User: What is the target, and where does the binder sit on it?

Expert: The target is a DUF3168 domain-containing protein from an unclassified Thauera, possibly just one domain of it. The site spans a helix near the N-terminus, the loop and strand that follow, and part of another helix.

User: Here is the target sequence: MPDALSQNAIDALGVAVDSLLPDAPPAGLSRTRALDVRHVRPLGLGGYVGHHVAPEGALFGRRLNARLNLSINGGSEADARAHVHNLASHLLSLSRSELHAAGIHRMARADSSDARAILFDIDFEFIRPPATSEGVITDLILDIAPDG

And this is the starting binder, a nanobody: QVQLVETGGGLVQTGGSLRLSCKASGRTFSISAVGWFRQAPGKERDFVAKIYLELGRITYADSVKGRFTISRDNASNMVYLLMNNLKPEDTAVYYCAARLIGITSTTFNKEDNYWGQGTQVTVSS

Folding the sequences together gives this model.
């Protein structure tokens, strides 16, 4: 099971992908996504990416490599294939600026044997803000920077 | 559990303005996006606007672009819909909806999302 920071990064990638999708598929079709996270690694030096001043604390991050599977369900095969084409065209037309604003540093189409599915390989970076003042254990500041 | 309450509806003349509010309570840290939808009598529920809270990405239906503005207030867990230059065809019950982190369907549906009870907006000619 991934640690809490890694799980937060996985959840954030799901939100980032959802924000880039069109609002709805055509009537009679539905769209779902699955993320197959293949690698999760520390971002920066042992996960440390810097220090935040307000609120005070160290910043930690993760880099994810994941396979995105967008699946189209329902409708005829022809309708589904047409929507797969339109959806892929939409995603491939996204600007580097839009992708980067969502934390996505690479989104590359991968081969799919399923005519109702679109596969992308994604590189994603997530930076967790410092621990909040909320909660039972607040702001344990560990001055630990891994040696380089 | 998330609870959503819409306020700010009412009767307004054509060309007028209203600001709707959506207050979220409960486990609000799980909310990734908030959307506004509307349903006129005898019609299906239509998308109006949505905002992805952490990313700030905003989308509007074409019929309301330039007239409506969605915004958020982080401090109060409020999402607003400012509606300007209202027209009779904007008459509907307006709903806010919330998507949670981790949901795999990619649309605001009733099964996977939280919805408010709605607030009536009536635009008189």
């Amino acid at each position: 099971m991934p640690d809490a920071l890694s799980q937060n990064a996985i959840d954030a990638l799901g939100v980032a992908v959802d924000s880039l999708l069109p609002d709805a598929p055509p009537a009679g079709l539905s769209r779902t996504r699955a993320l197959d996270v293949r690698h999760v690694r520390p971002l920066g030096l042992g996960g440390y990416v810097g220090h935040h001043v307000a609120p005070e604390g160290a910043l930690f991050g993760r880099r994810l490599n994941a396979r995105l599977n967008l699946s189209i369900n329902g409708g005829s095969e022809a309708d589904a294939r047409a929507h797969v084409h339109n959806l892929a065209s939409h995603l491939l037309s996204l600007s580097r600026s839009e992708l980067h604003a969502a934390g996505i540093h690479r989104m590359a189409r991968a081969d799919s044997s399923d005519a109702r599915a679109i596969l992308f390989d994604i590189d994603f970076e997530f930076i967790r803000p410092p621990a909040t003042s909320e909660g039972v254990i607040t702001d344990l500041i560990l001055d630990i920077a891994p040696d380089g | 559990q998330v609870q959503l309450v819409e306020t700010g509806g009412g009767l307004v003349q054509t060309g007028g303005s209203l600001r709707l509010s959506c207050k979220a309570s409960g486990r609000t840290f799980s909310i990734s996006a908030v959307g506004w939808f509307r349903q006129a009598p005898g019609k299906e529920r239509d998308f109006v606007a949505k905002i992805y809270l952490e990313l700030g990405r905003i989308t509007y239906a074409d019929s309301v672009k330039g007239r409506f503005t969605i915004s958020r207030d982080n401090a109060s867990n409020m999402v607003y819909l400012l509606m300007n230059n209202l027209k009779p065809e904007d008459t509907a019950v307006y709903y806010c909806a919330a998507r949670l982190i981790g949901i795999t369907s990619t649309t605001f549906n009733k099964e996977d999302n939280y919805w408010g009870q709605g607030t009536q907006v009536t635009v008189s000619s």

How should I read the results?

Expert: Each trial mutates the nanobody and is compared with the working design, the best so far. Numbering is sequential along each chain, without an antibody scheme. Structures and outcomes alike are computer predictions, not measurements.

User: What does T104S do in CDR3?

Expert: It gives a predicted loss. T104 makes a backbone-to-backbone hydrogen bond with target R33, and the variant has no reliable pose. Serine could make the same bond, so the contacts don't explain this; threonine's branching may help hold the backbone extended.

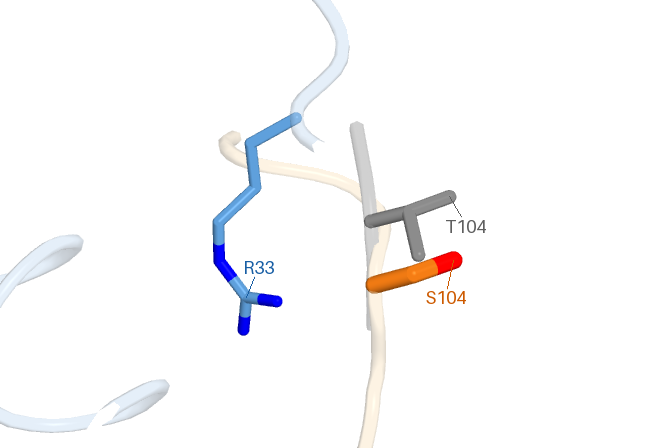
T104S near target R33, with the old side chain gray, the new one orange and target residues blue. Throughout, dashed lines are the polar contacts of just the one model drawn; a bond that most other predictions lack is treated as absent in the text.

User: What about K50Q+R57Y+T107L?

Expert: That is a large predicted loss, with no dependable pose. In CDR2, K50 and R57 form salt bridges with target D23 and E98, while T107 in CDR3 rests against target A24. Removing both positive charges plausibly hurts, though the mutations can't be separated.

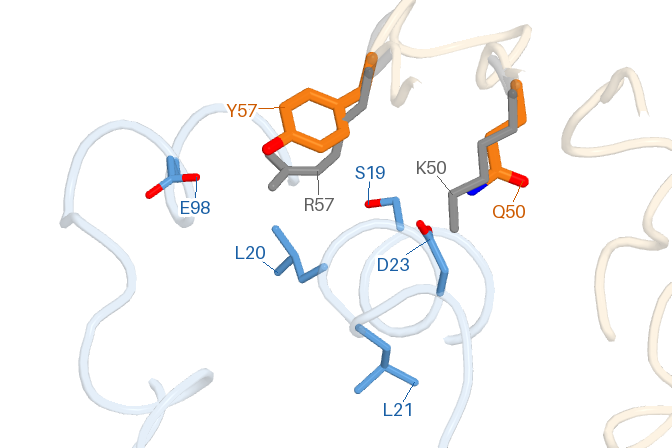
R57Y and K50Q overlaid on the earlier pose, near target S19, L20, D23 and E98.

User: And K50W+Y52P+I103L?

Expert: The predicted loss is large, and the binder's placement becomes uncertain. Tryptophan cannot replace K50's salt bridge, and proline lacks the aromatic ring that Y52 in CDR2 lays against target V15, D18 and S19. I103 in CDR3 bonds to target R33 through its backbone, which leucine could also do.

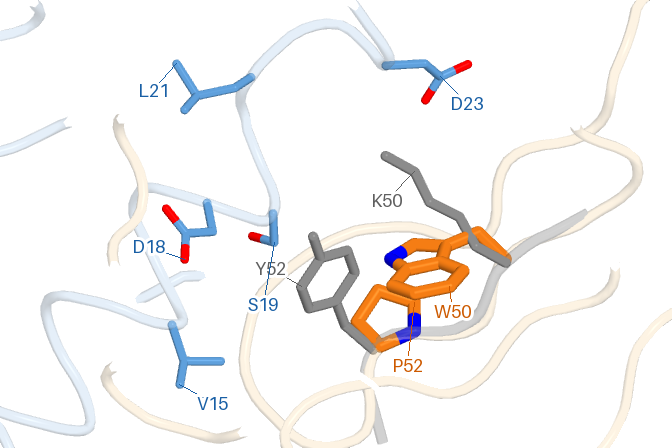
Y52P and K50W overlaid on the earlier pose, near target V15, D18, S19 and D23.

User: How does Y52D+R57T+T106R fare?

Expert: It brings a large predicted loss, and no clear pose emerges. T106 in CDR3 nestles against target L21, T32 and R33 and hydrogen-bonds to R31. Arginine might crowd that spot, while Y52D puts an acid near target D18 and R57T removes the charge facing target E98. Any could contribute.

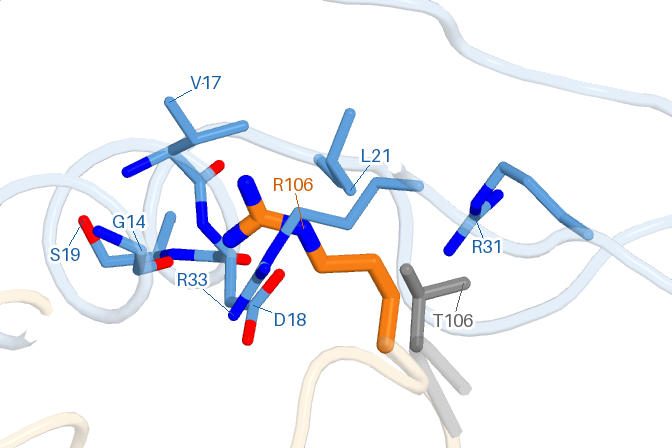
T106R overlaid on the earlier pose, near target D18, L21, R31 and R33.

User: What happens with I101P?

Expert: A large predicted loss follows. I101 in CDR3 lies against target D11, and with proline the model cannot place the binder confidently. Proline restricts the backbone and may reshape the loop in this sequence.

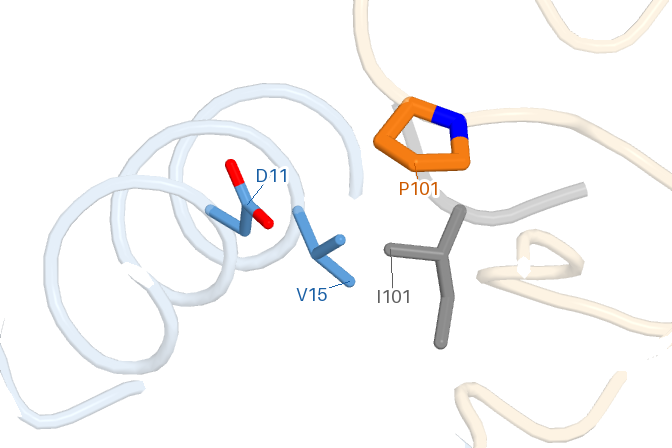
I101P beside target D11 and V15.

User: And I103A?

Expert: The prediction is essentially unchanged, so the working design keeps I103. Alanine preserves the backbone hydrogen bond to target R33, suggesting that the isoleucine side chain adds little.

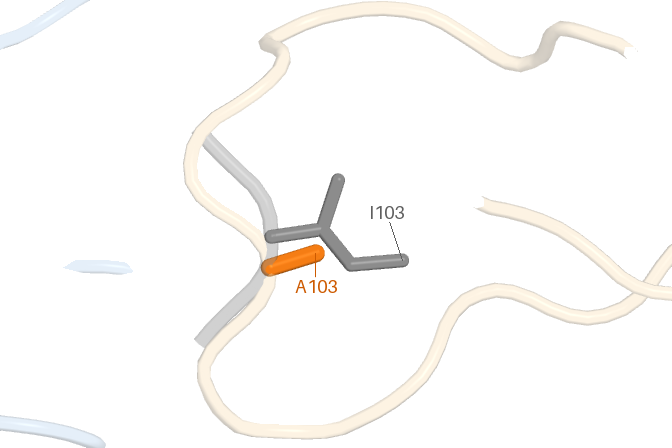
I103A, with no target residue close enough to be drawn.

User: What does R99L do?

Expert: It produces a large predicted loss. R99 in CDR3 forms a salt bridge with target D18, which leucine cannot do, and the variant lacks a reliable pose. As a single mutation, it suggests that this charge pairing matters.

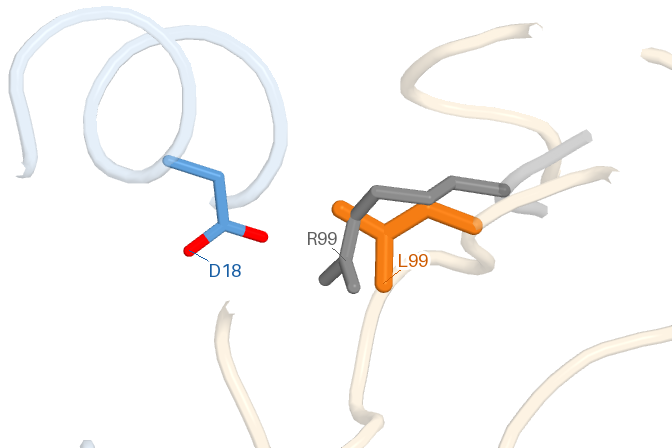
R99L beside target D18.

User: How about Y52R+L55F+R57K, all in CDR2?

Expert: Together they give a large predicted loss, with no settled pose. Y52 gives up its ring, and L55, which touches target A16, grows bulkier. Lysine keeps R57's charge but may not reproduce its hydrogen bond to the target S19 backbone. Their separate effects are unknown.

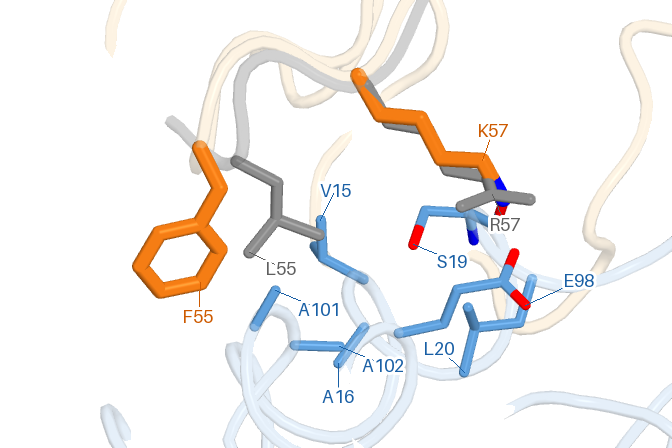
L55F and R57K overlaid on the earlier pose, near target A16, S19, L20 and E98.

User: What about T106E?

Expert: This is a large predicted loss, leaving the pose unresolved. Threonine is compact enough to sit against target L21 while hydrogen-bonding to R31. Glutamate is longer and charged, and probably fits poorly there, near target D18.

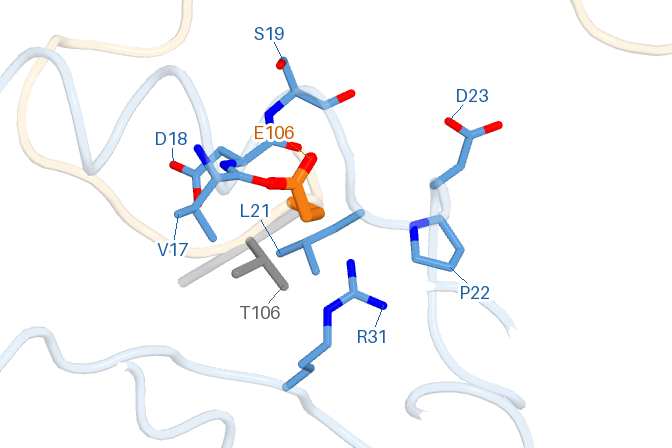
T106E overlaid on the earlier pose, near target D18, L21 and R31.

User: And S32V+T59R+S105Q?

Expert: The result is a large predicted loss, without a trustworthy pose. S32 in CDR1 contacts target V15, T59 in CDR2 only grazes target D23, and S105 in CDR3 brushes target R31 and T32. Every replacement is larger, so crowding is possible, but these light contacts identify no culprit.

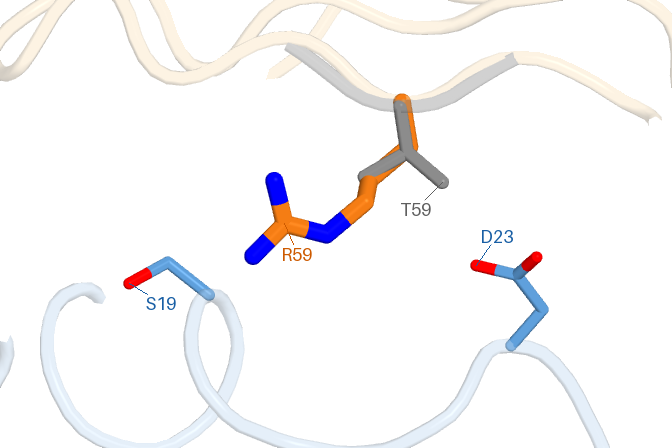
T59R overlaid on the earlier pose, near target S19 and D23.

User: What comes of Y52K+I101T+T106E?

Expert: A large predicted loss, with the binder's position in doubt. The mutations replace side chains that lie against the target's helix and strand with more polar ones. T106E is damaging alone, so this says little about the other two.

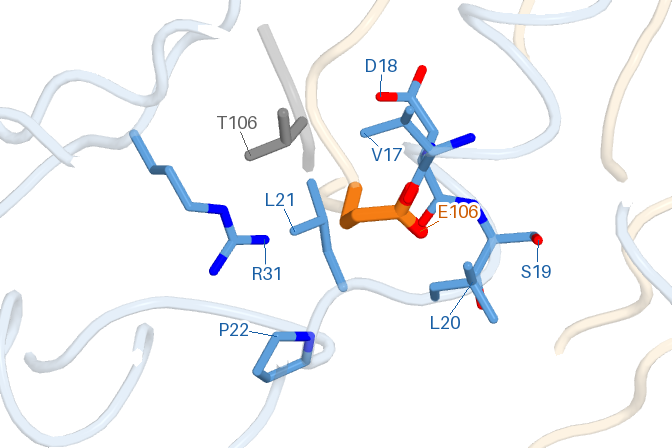
T106E overlaid on the earlier pose, near target D18, L21 and R31.

User: How does S32P+L55F+I101V do?

Expert: It shows a large predicted loss, and no pose is convincing. The original residues touch target V15, A16 and D11, respectively. Proline could distort CDR1, phenylalanine could crowd the helix and valine shortens the reach, but none is tested alone.

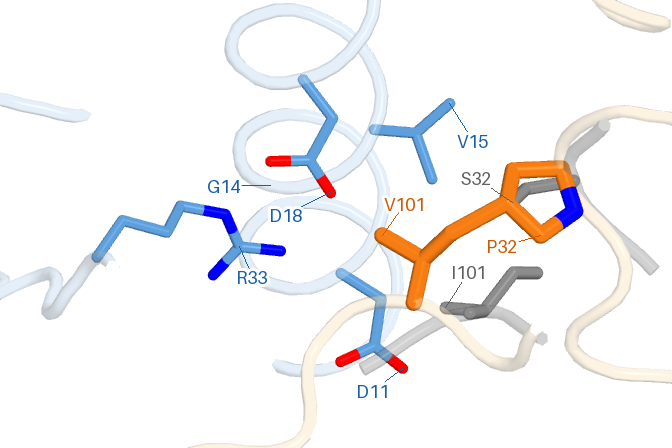
I101V and S32P overlaid on the earlier pose, near target D11, V15 and D18.

User: And K50R+Y52I+R57T?

Expert: The predicted loss is large, with no firm pose. Arginine retains the charge facing target D23, but isoleucine lacks Y52's broad ring and threonine cannot form R57's salt bridge to target E98. K50R itself may or may not be tolerated.

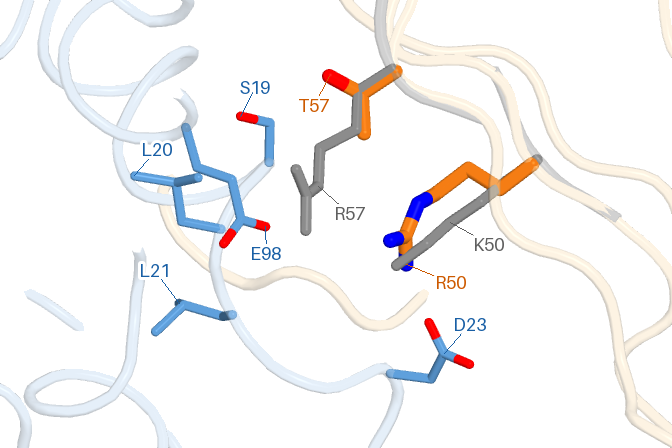
R57T and K50R overlaid on the earlier pose, near target S19, L20, D23 and E98.

User: What about I101P+T107Y+N113D, all in CDR3?

Expert: This is a predicted gain, and it becomes the working design. The binder takes a different pose. Where T107 touches only target A24, Y107 also reaches P25, S30 and R31. P101 lacks I101's steady contact with target D11, and position 113 has no steady contact before or after.

Tyrosine's broad ring is a plausible source of the gain, but no variant isolates it. Since I101P alone gives a large predicted loss, its effect may depend on the rest of the loop.

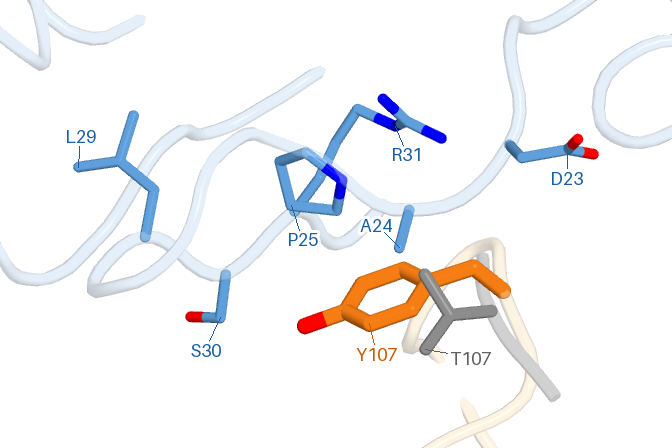
T107Y near target A24, P25, S30 and R31.

User: What does F29S do in CDR1?

Expert: It yields a large predicted gain and joins the working design. Neither residue steadily touches the target, yet the pose shifts. The binder regains contacts of the starting design: S32 with target V15, Y52 with target D18, and K50's salt bridge with target D23. L55 leaves target A12 and V15.

The effect appears indirect. Removing the bulky ring may let CDR1 settle differently and reseat the binder.

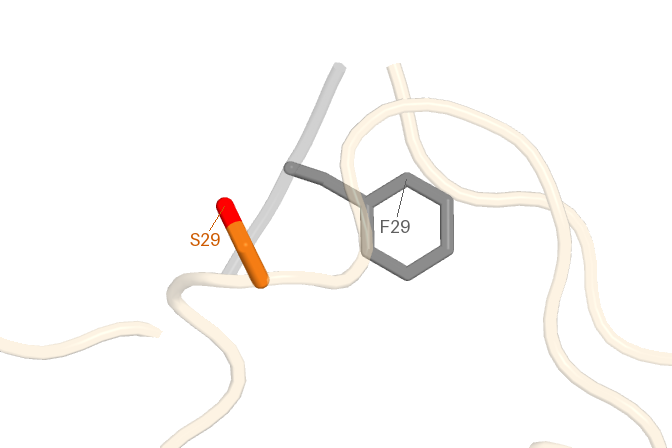
F29S, with the old binder laid onto the new pose and no target residue close enough to be drawn.

User: And R57S?

Expert: That causes a large predicted loss, so R57 stays. Arginine hydrogen-bonds to the target S19 backbone, lies against S19 and L20, and pairs with E98. In a different pose, serine still touches and hydrogen-bonds to S19 but loses L20 and E98. Length and positive charge both seem useful here.

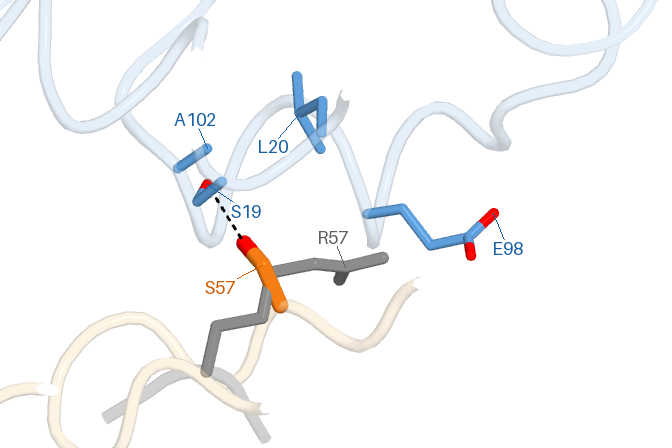
R57S near target S19, L20, E98 and A102.

User: How about L55T+S105H+T106Y?

Expert: They bring a large predicted loss, with no credible pose. L55 now rests on target A16 and A102, where threonine offers less nonpolar surface. S105 skims the target, while T106 fits against target D18, L21 and R31 to R33, with hydrogen bonds to R31. Rings at these positions may be too bulky, though the blame can't be divided.

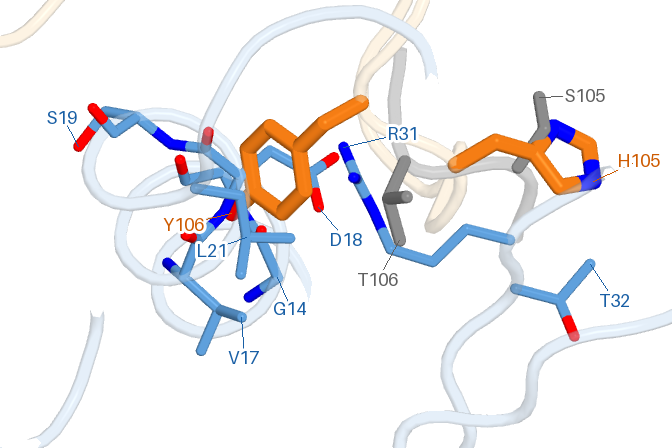
T106Y and S105H overlaid on the earlier pose, near target D18, L21, R31 and T32.

User: Which design is best overall?

Expert: The one carrying F29S+I101P+T107Y+N113D, a large predicted gain over the start, with a confidently modelled interface. In it, P101 does touch target D11.

Its sequence is: QVQLVETGGGLVQTGGSLRLSCKASGRTSSISAVGWFRQAPGKERDFVAKIYLELGRITYADSVKGRFTISRDNASNMVYLLMNNLKPEDTAVYYCAARLPGITSTYFNKEDDYWGQGTQVTVSS

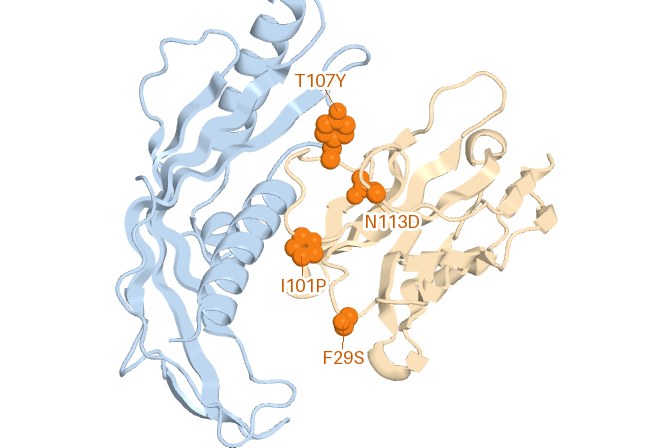
The final complex, with the target pale blue, the binder pale orange and side chains that differ from the start as orange spheres.

User: So what does this target want from a binder?

Expert: The predictions favor positive side chains facing its acids: binder R57 at target E98 and K50 at target D23. R99, paired with target D18 in the starting design, also seems worth keeping, although that bridge is not among the final contacts. Along the target helix, the favored design has aromatic Y52, nonpolar L55 and small S32, while framework F47 lies against target D23.

At the target strand, the predictions favor backbone hydrogen bonds from binder positions 103, 104 and 106. Position 103 tolerates alanine, but 104 and 106 do best with threonine among the residues tried. A broad ring at 107 covers the neighboring target loop, and serine is preferred to phenylalanine at 29, away from the interface.

They argue against removing the charge at 57 or 99, placing glutamate or probably other large residues at 106, and introducing proline at 101 on its own in the starting design.